A loop glutamate, its charge offered among nearby arginines and a tryptophan, is the most distinctive residue of this site on a bacterial HNH nuclease domain-containing protein. The binder is a nanobody (VHH), and residues are numbered sequentially along each chain as shown. Nothing here is measured experimentally: all structures and binding effects are computational predictions.

Target sequence: MSASKRRRVLDIIATDNTFERTDFRGREVWLGKCLHCNAHLMVDLNGDPISRATIEHIIPRTHGGTDALENLGLACARCNQGKGSRHDPRYNKDARAQELVARLQARRRERWRIPEAPDSED

Starting nanobody: EVQLVESGGGLVQAGGSLRLSCAASGSTIKDSLMRWYRQAPGKQRELVASIGSEGFTAYVDSVKGRFTISRDNAENTLYLQMNSLKPEDTAVYYCWDGKYLYGGPHYWGQGTQVTVSS

Predicted complex (target, then binder):
Amino acid sequence: MSASKRRRVLDIIATDNTFERTDFRGREVWLGKCLHCNAHLMVDLNGDPISRATIEHIIPRTHGGTDALENLGLACARCNQGKGSRHDPRYNKDARAQELVARLQARRRERWRIPEAPDSED
Amino acid sequence: EVQLVESGGGLVQAGGSLRLSCAASGSTIKDSLMRWYRQAPGKQRELVASIGSEGFTAYVDSVKGRFTISRDNAENTLYLQMNSLKPEDTAVYYCWDGKYLYGGPHYWGQGTQVTVSS
Repeated sequence: MSASKRRRVLDIIATDNTFERTDFRGREVWLGKCLHCNAHLMVDLNGDPISRATIEHIIPRTHGGTDALENLGLACARCNQGKGSRHDPRYNKDARAQELVARLQARRRERWRIPEAPDSED
Repeated sequence: EVQLVESGGGLVQAGGSLRLSCAASGSTIKDSLMRWYRQAPGKQRELVASIGSEGFTAYVDSVKGRFTISRDNAENTLYLQMNSLKPEDTAVYYCWDGKYLYGGPHYWGQGTQVTVSS
């Protein structure tokens, strides 16, 4: 995975209050929750997913979504597999699609935290 | 090269208000996570408030409801409105710009002094 993608994963983690450092088999990892289903996600301290986790756009780019951290979260592999219909341009007009976006936005806002300083800002 | 210049600090009586500005040059802030920090004499620098590029804000509990962080991307400027000031708010206030939280680069302003007298 590219260095820029790893940094983006870590930036999402730093602004998501469900992610905490924890020990896994003798090493420290980030353990947090899928934005869609709350299943546990595990990411190493370099930003590489240990579990199958991906960057999720709350508003898909095909529907005008941005790369701002407010529009990004982490999703598990199962929820990522179901996102194909969310990217269909016609899906944006579906009431179910609009309700899903609103729920994810609310959840992202509720998880939003004062970003943890990766090194106490020094 | 990126520069952040704070202004608006000064001496104010308790209960008063100040508005801090942080003017950025050498880079646009529109895609940055922006923060205010403060450092009181003899204490560690502490985070005060943050604002994302699309406007999500977060505050430390001690300032919540009294301070408001905002940004004006057209003027490339970050603000901190400080109301109901207390002597405990006395500190040097620093602007911070982070394109990325991890791996940098991160930019700091020189600081502006805020002094709140009783």

That glutamate is the target's E70, and the binder's CDR2 makes backbone hydrogen bonds to it from S53 through F56. F56 also lies against target R108, R109 and W112. The binder's A58, framework L47 and CDR1 R35 meet the target loop from R113 to P115, while CDR3 residues Y100, L101 and Y102 reach the helix carrying target R7, L10 and D11. Every edit is on the binder, and each mutant is built on and compared with the current lead, initially the starting nanobody.

S50R/Y59F, in CDR2, is predicted to weaken binding sharply. S50 originally grazes target I114 and P115, and Y59 grazes I114; the mutant has no reliable placement on the target. A long, charged arginine may fit poorly beside these nonpolar residues, but its effect cannot be separated from the loss of the tyrosine hydroxyl.

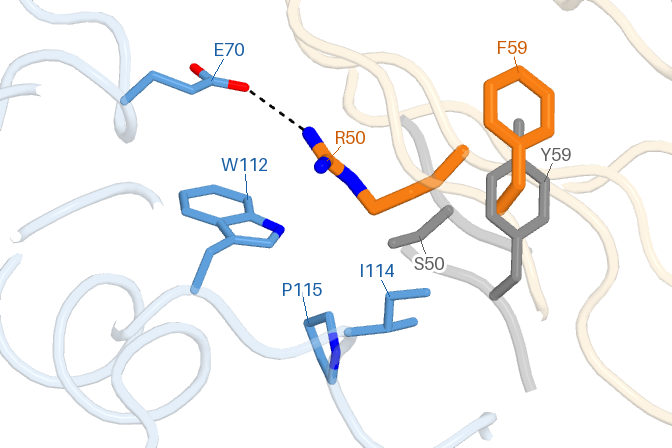
S50R/Y59F near target E70, W112, I114 and P115, with old side chains gray, new ones orange and target residues blue. The close-ups each come from a single predicted structure, whose polar contacts are dashed; the text goes by what most predictions agree on, which may be fewer bonds.

S53P comes out far behind in the prediction. In the current lead, the backbone at this CDR2 position hydrogen-bonds to target E70, whereas the mutant's binding mode is uncertain. Proline lacks an amide hydrogen and restricts the backbone, either of which could disturb the loop in this background.

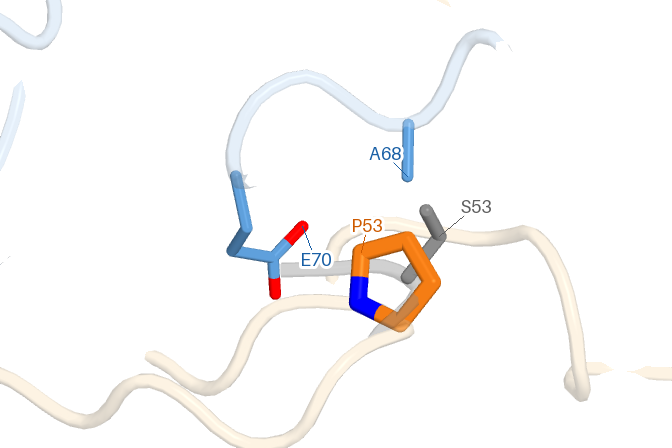
S53P beside target A68 and E70.

G55A is predicted to be strongly deleterious. G55 belongs to the same run of backbone bonds to target E70, and with alanine the complex cannot be modelled with confidence. Glycine reaches backbone angles that other residues find costly, so even a methyl group may strain this turn.

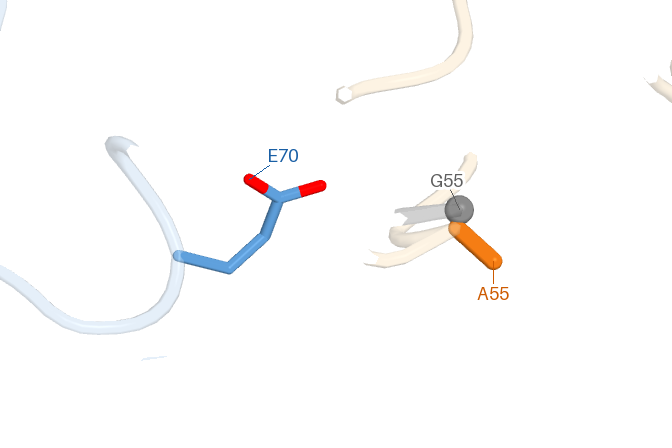
G55A next to target E70.

With F56R, predicted binding weakens greatly. The phenylalanine ring rests against target E70, R108, R109 and W112 while its backbone bonds to E70, and the arginine mutant finds no convincing position. Arginine could in principle pair with E70, but it also removes the ring and brings positive charge toward the target's arginines, a likely drawback.

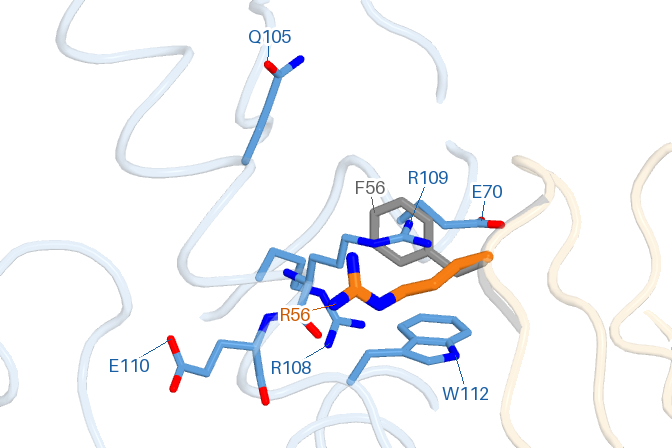
F56R laid onto the earlier design's pose, with target E70, R108, R109 and W112.

Y59L is predicted to be neutral. Leucine brushes target I114 just as tyrosine does, which suggests that this marginal CDR2 contact needs neither the ring nor its hydroxyl. It also makes S50R the more plausible source of trouble in S50R/Y59F. The current lead keeps Y59.

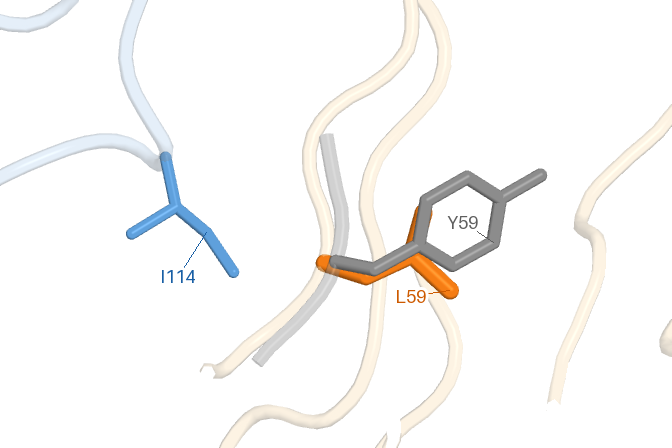
Y59L alongside target I114.

For F56H, the prediction is a large loss in binding. The phenylalanine's contacts with target E70, R108, R109 and W112 give way to an unresolved binding mode. Histidine retains a flat ring, but a smaller and more polar one, so aromatic character alone seems insufficient here.

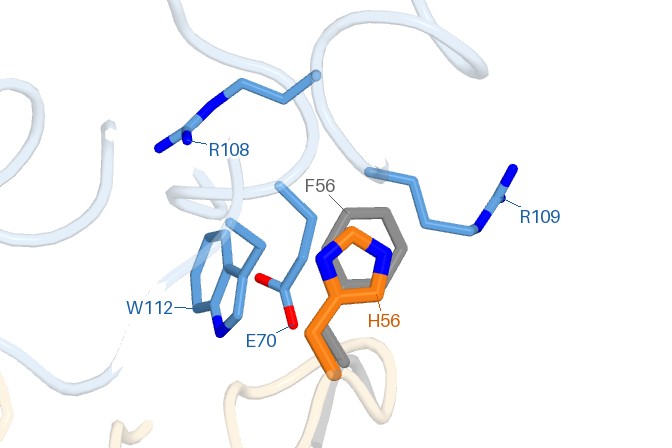
F56H among target E70, R108, R109 and W112.

S53P/L101I is predicted to strengthen binding. P53 gives up the serine's backbone bond to target E70 and only skims that residue. In CDR3, I101 does what leucine did, bonding through its backbone to target D11 and lying against D11 and P115. Since S53P alone is far behind in the prediction, L101I makes the difference in the proline background, although it is not tested by itself. Isoleucine's branching near the backbone might steady CDR3, but the contacts do not explain the reversal. Both edits pass into the current lead.

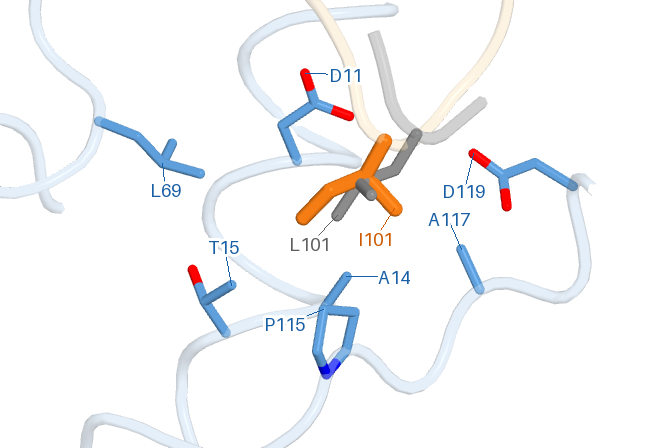
The L101I edit with target D11, A14, T15, L69 and P115.

G55A, now alongside P53 and I101, comes out behind in the prediction. The setback is less severe than before, and A55 keeps the backbone bond to target E70. Losing that bond therefore cannot be the explanation; a conformational preference for glycine would fit both backgrounds. G55 stays.

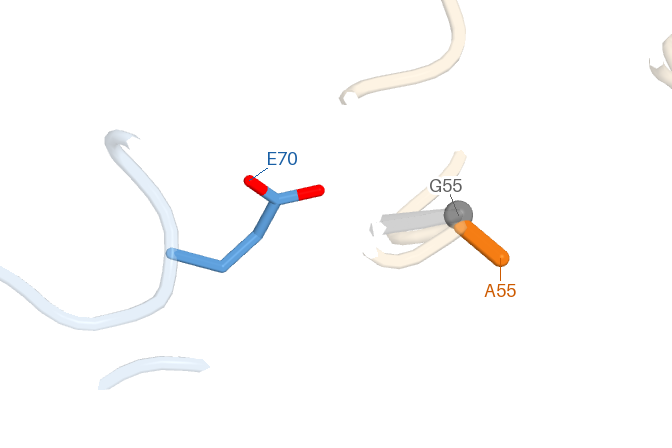
G55A and target E70.

G52Y/F56Y is predicted to be highly deleterious. G52 only just reaches target E70, next to the contacts F56 makes with E70, R108, R109 and W112, and the mutant cannot be placed reliably. A tyrosine in place of glycine could crowd CDR2, so this pair says little about tyrosine at position 56 alone.

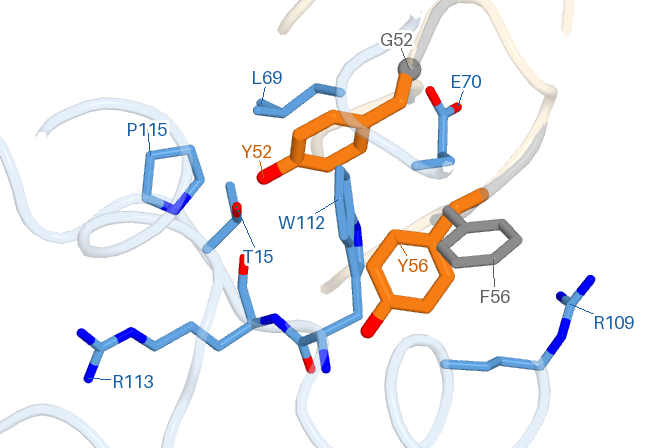
G52Y/F56Y laid onto the earlier design's pose, near target L69, E70, R109 and W112.

H106E falls well behind in the prediction. This CDR3 histidine has no persistent contact with the target, yet the glutamate mutant lacks a credible binding mode. The contacts offer no explanation; a change in CDR3 shape or repulsion from the target's acidic tail is possible.

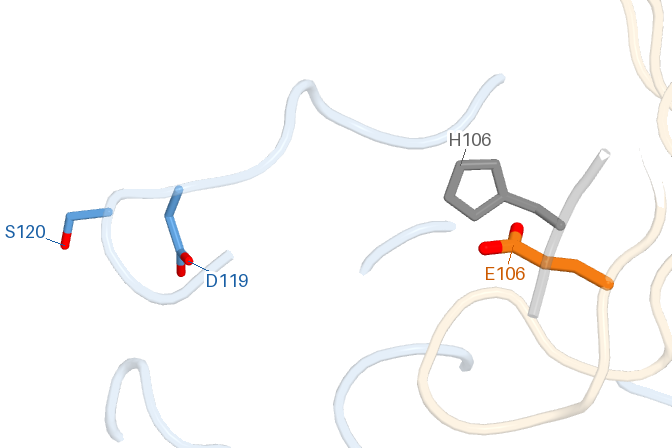
H106E with target D119 and S120.

A58I is predicted to weaken binding substantially. The alanine methyl in CDR2 sits against target R113 and I114, and with isoleucine the arrangement of the complex becomes uncertain. Although a larger hydrophobic group might seem a good partner for I114, there is probably too little room for a branched side chain.

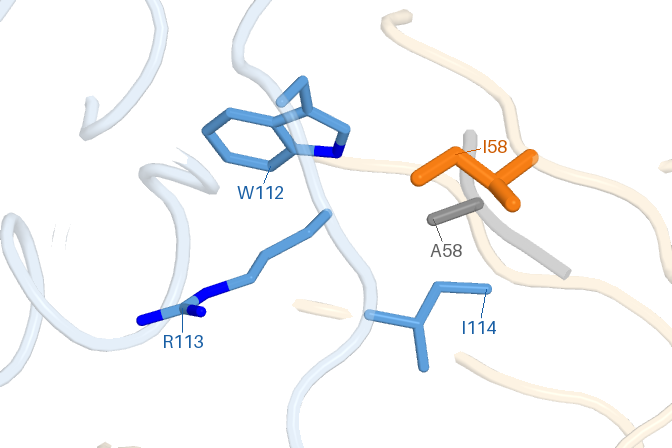
A58I facing target W112, R113 and I114.

In CDR1, L33F is predicted to be markedly deleterious. L33 makes a leucine-to-leucine contact with target L69, while the phenylalanine mutant has no dependable placement. Both side chains are nonpolar, so the larger, rigid ring is the likely problem.

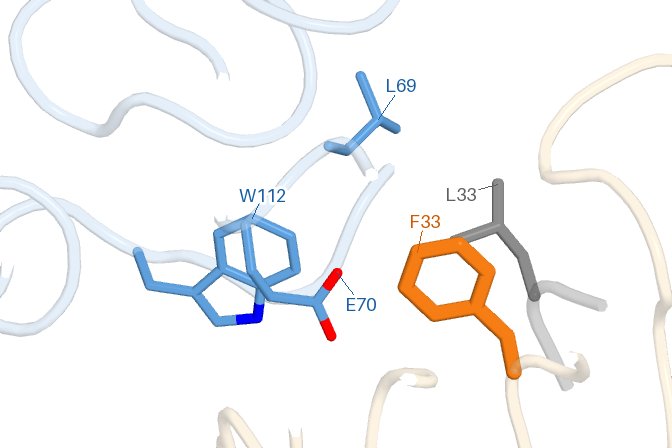
L33F near target L69, E70 and W112.

Y100R brings a steep drop in predicted binding. The CDR3 tyrosine lies against target R7, a pairing in which an aromatic ring can interact favorably with a positive charge. Arginine would put like charges together instead, which may be why no trustworthy complex emerges, even with target D11 nearby.

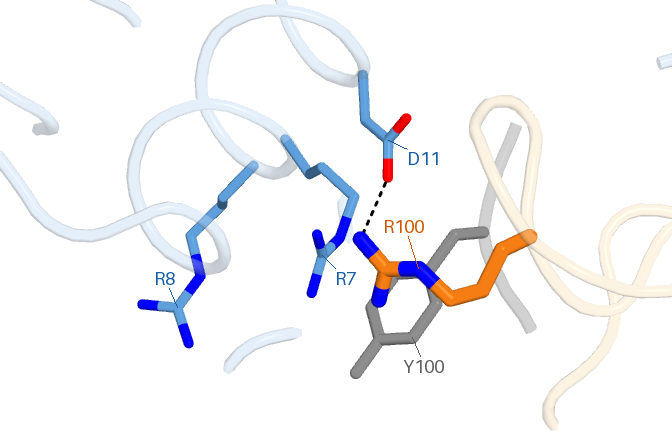
Y100R beside target R7, R8 and D11.

T28N is predicted to be beneficial. Neither threonine nor asparagine at this CDR1 position keeps a contact with the target, and elsewhere the binder's R35 stops resting against target P115. These contacts do not account for the gain, which may be an indirect effect on loop shape. N28 is carried forward in the current lead.

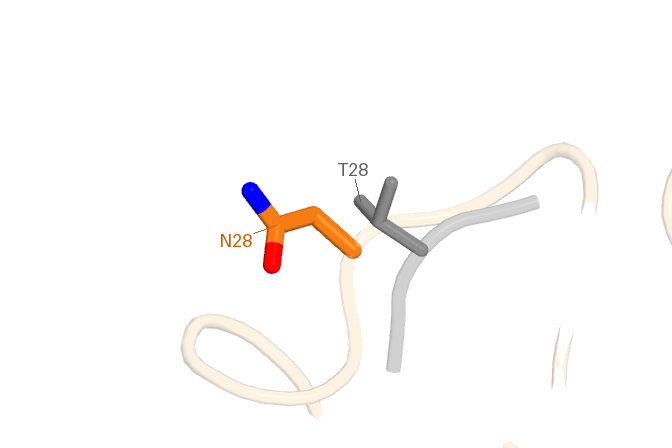
T28N, with no target residue close enough to be drawn.

F56A/Y102D comes out a long way behind in the prediction. It strips the ring from the CDR2 contact with target E70, R108, R109 and W112. It also removes the CDR3 tyrosine that covers target R7, L10, D11 and P118 and bonds to D11 through its backbone. The mutant's position is unresolved, and either the lost aromatic surface or the new acid near D11 could be responsible.

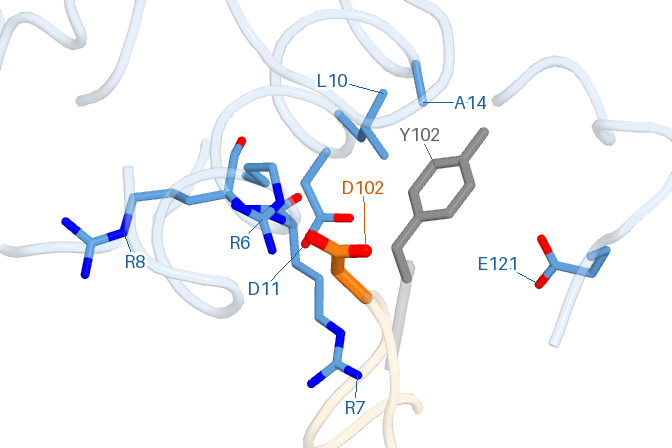
The Y102D edit laid onto the earlier design's pose, with target R7, L10, D11 and A14.

F56W is predicted to strengthen binding. Tryptophan preserves the backbone bond to target E70 and meets the same partners, E70, R108, R109 and W112. Its broader ring system plausibly covers the arginines and tryptophan better, consistent with the poor predictions for histidine and arginine here. CDR3 contacts shift too: the binder's Y100 settles against target R7 and I101 reaches A14, while Y102 no longer lies against R7 and D11. W56 joins the current lead.

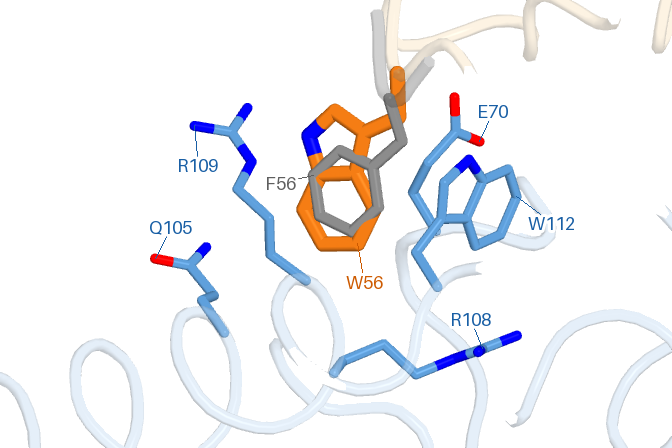
F56W among target E70, Q105, R108, R109 and W112.

I101S is predicted to weaken binding severely. Isoleucine sits between target D11, A14 and P115 and bonds to D11 through its backbone; the serine mutant cannot be positioned with confidence. Serine could form the same backbone bond, so the missing nonpolar bulk, which both leucine and isoleucine supply, is the likelier cause.

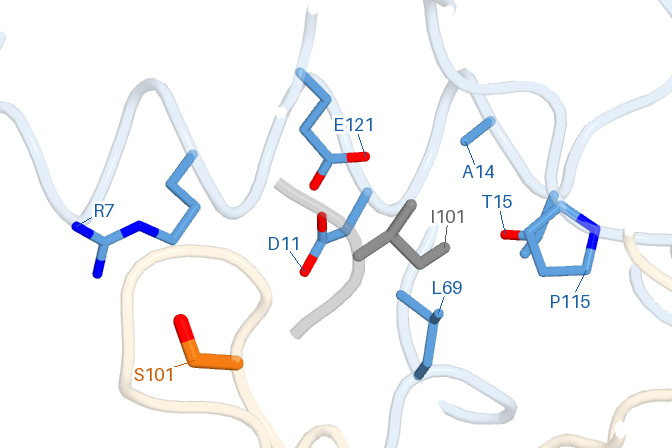
I101S laid onto the earlier design's pose, with target D11, A14, T15 and P115.

Y59E/Y102D is predicted to be strongly deleterious. Y59 has only a glancing contact with target I114. Y102, by contrast, now makes backbone bonds to target R7 and D11, rests on L10 and A117, and hydrogen-bonds to the backbone of E116. No reliable complex is modelled for the mutant. Y102D is the natural suspect, since it replaces this well-connected ring with a short acid near D11, but it is never tested alone, and a neutral Y59L does not show that glutamate is tolerated at 59.

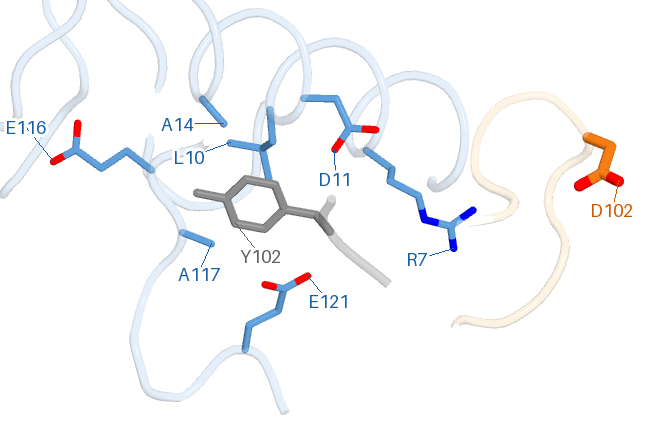
The Y102D edit laid onto the earlier design's pose, with target R7, L10, D11, E116 and A117.

The best design overall is T28N/S53P/F56W/L101I. It comes out far ahead of the starting nanobody in the prediction, and its interface is modelled with confidence.

Final nanobody: EVQLVESGGGLVQAGGSLRLSCAASGSNIKDSLMRWYRQAPGKQRELVASIGPEGWTAYVDSVKGRFTISRDNAENTLYLQMNSLKPEDTAVYYCWDGKYIYGGPHYWGQGTQVTVSS

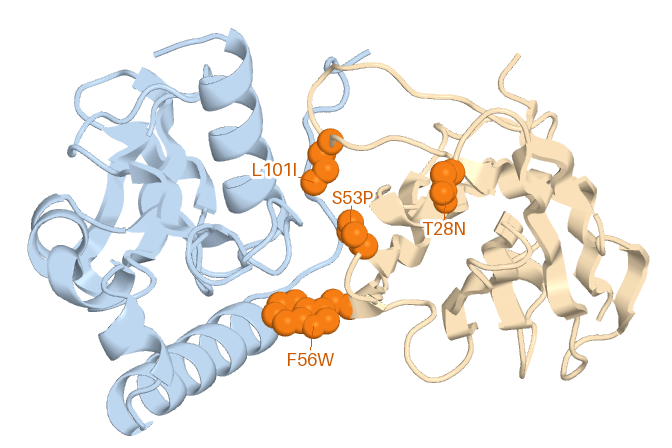
The whole final complex, with the target pale blue, the binder pale orange and side chains that differ from the start as orange spheres.

Around target E70, the predictions favor a CDR2 that offers backbone hydrogen bonds from binder positions 54 to 56, keeps glycine at 55, and presents a large aromatic at 56 to target R108, R109 and W112. Tryptophan is the best residue tried there. Along target R113 to P115, they favor keeping the small A58, with the binder's L47, S50 and V60 completing the contact; position 59 accepts leucine as well as tyrosine.

On the helix from target R7 to A14, the predictions favor tyrosine at binder position 100 and a branched nonpolar residue at 101. Y102 is worth retaining for its many contacts, although the evidence comes only from paired edits. P53 is supported only together with I101, and the predicted benefit of N28 has no evident structural cause.

The changes to avoid, on these predictions, are added bulk at binder positions 33, 55 and 58, histidine at 56, serine at 101, glutamate at 106, and arginine at 56 or 100, where it would face the target's own arginines.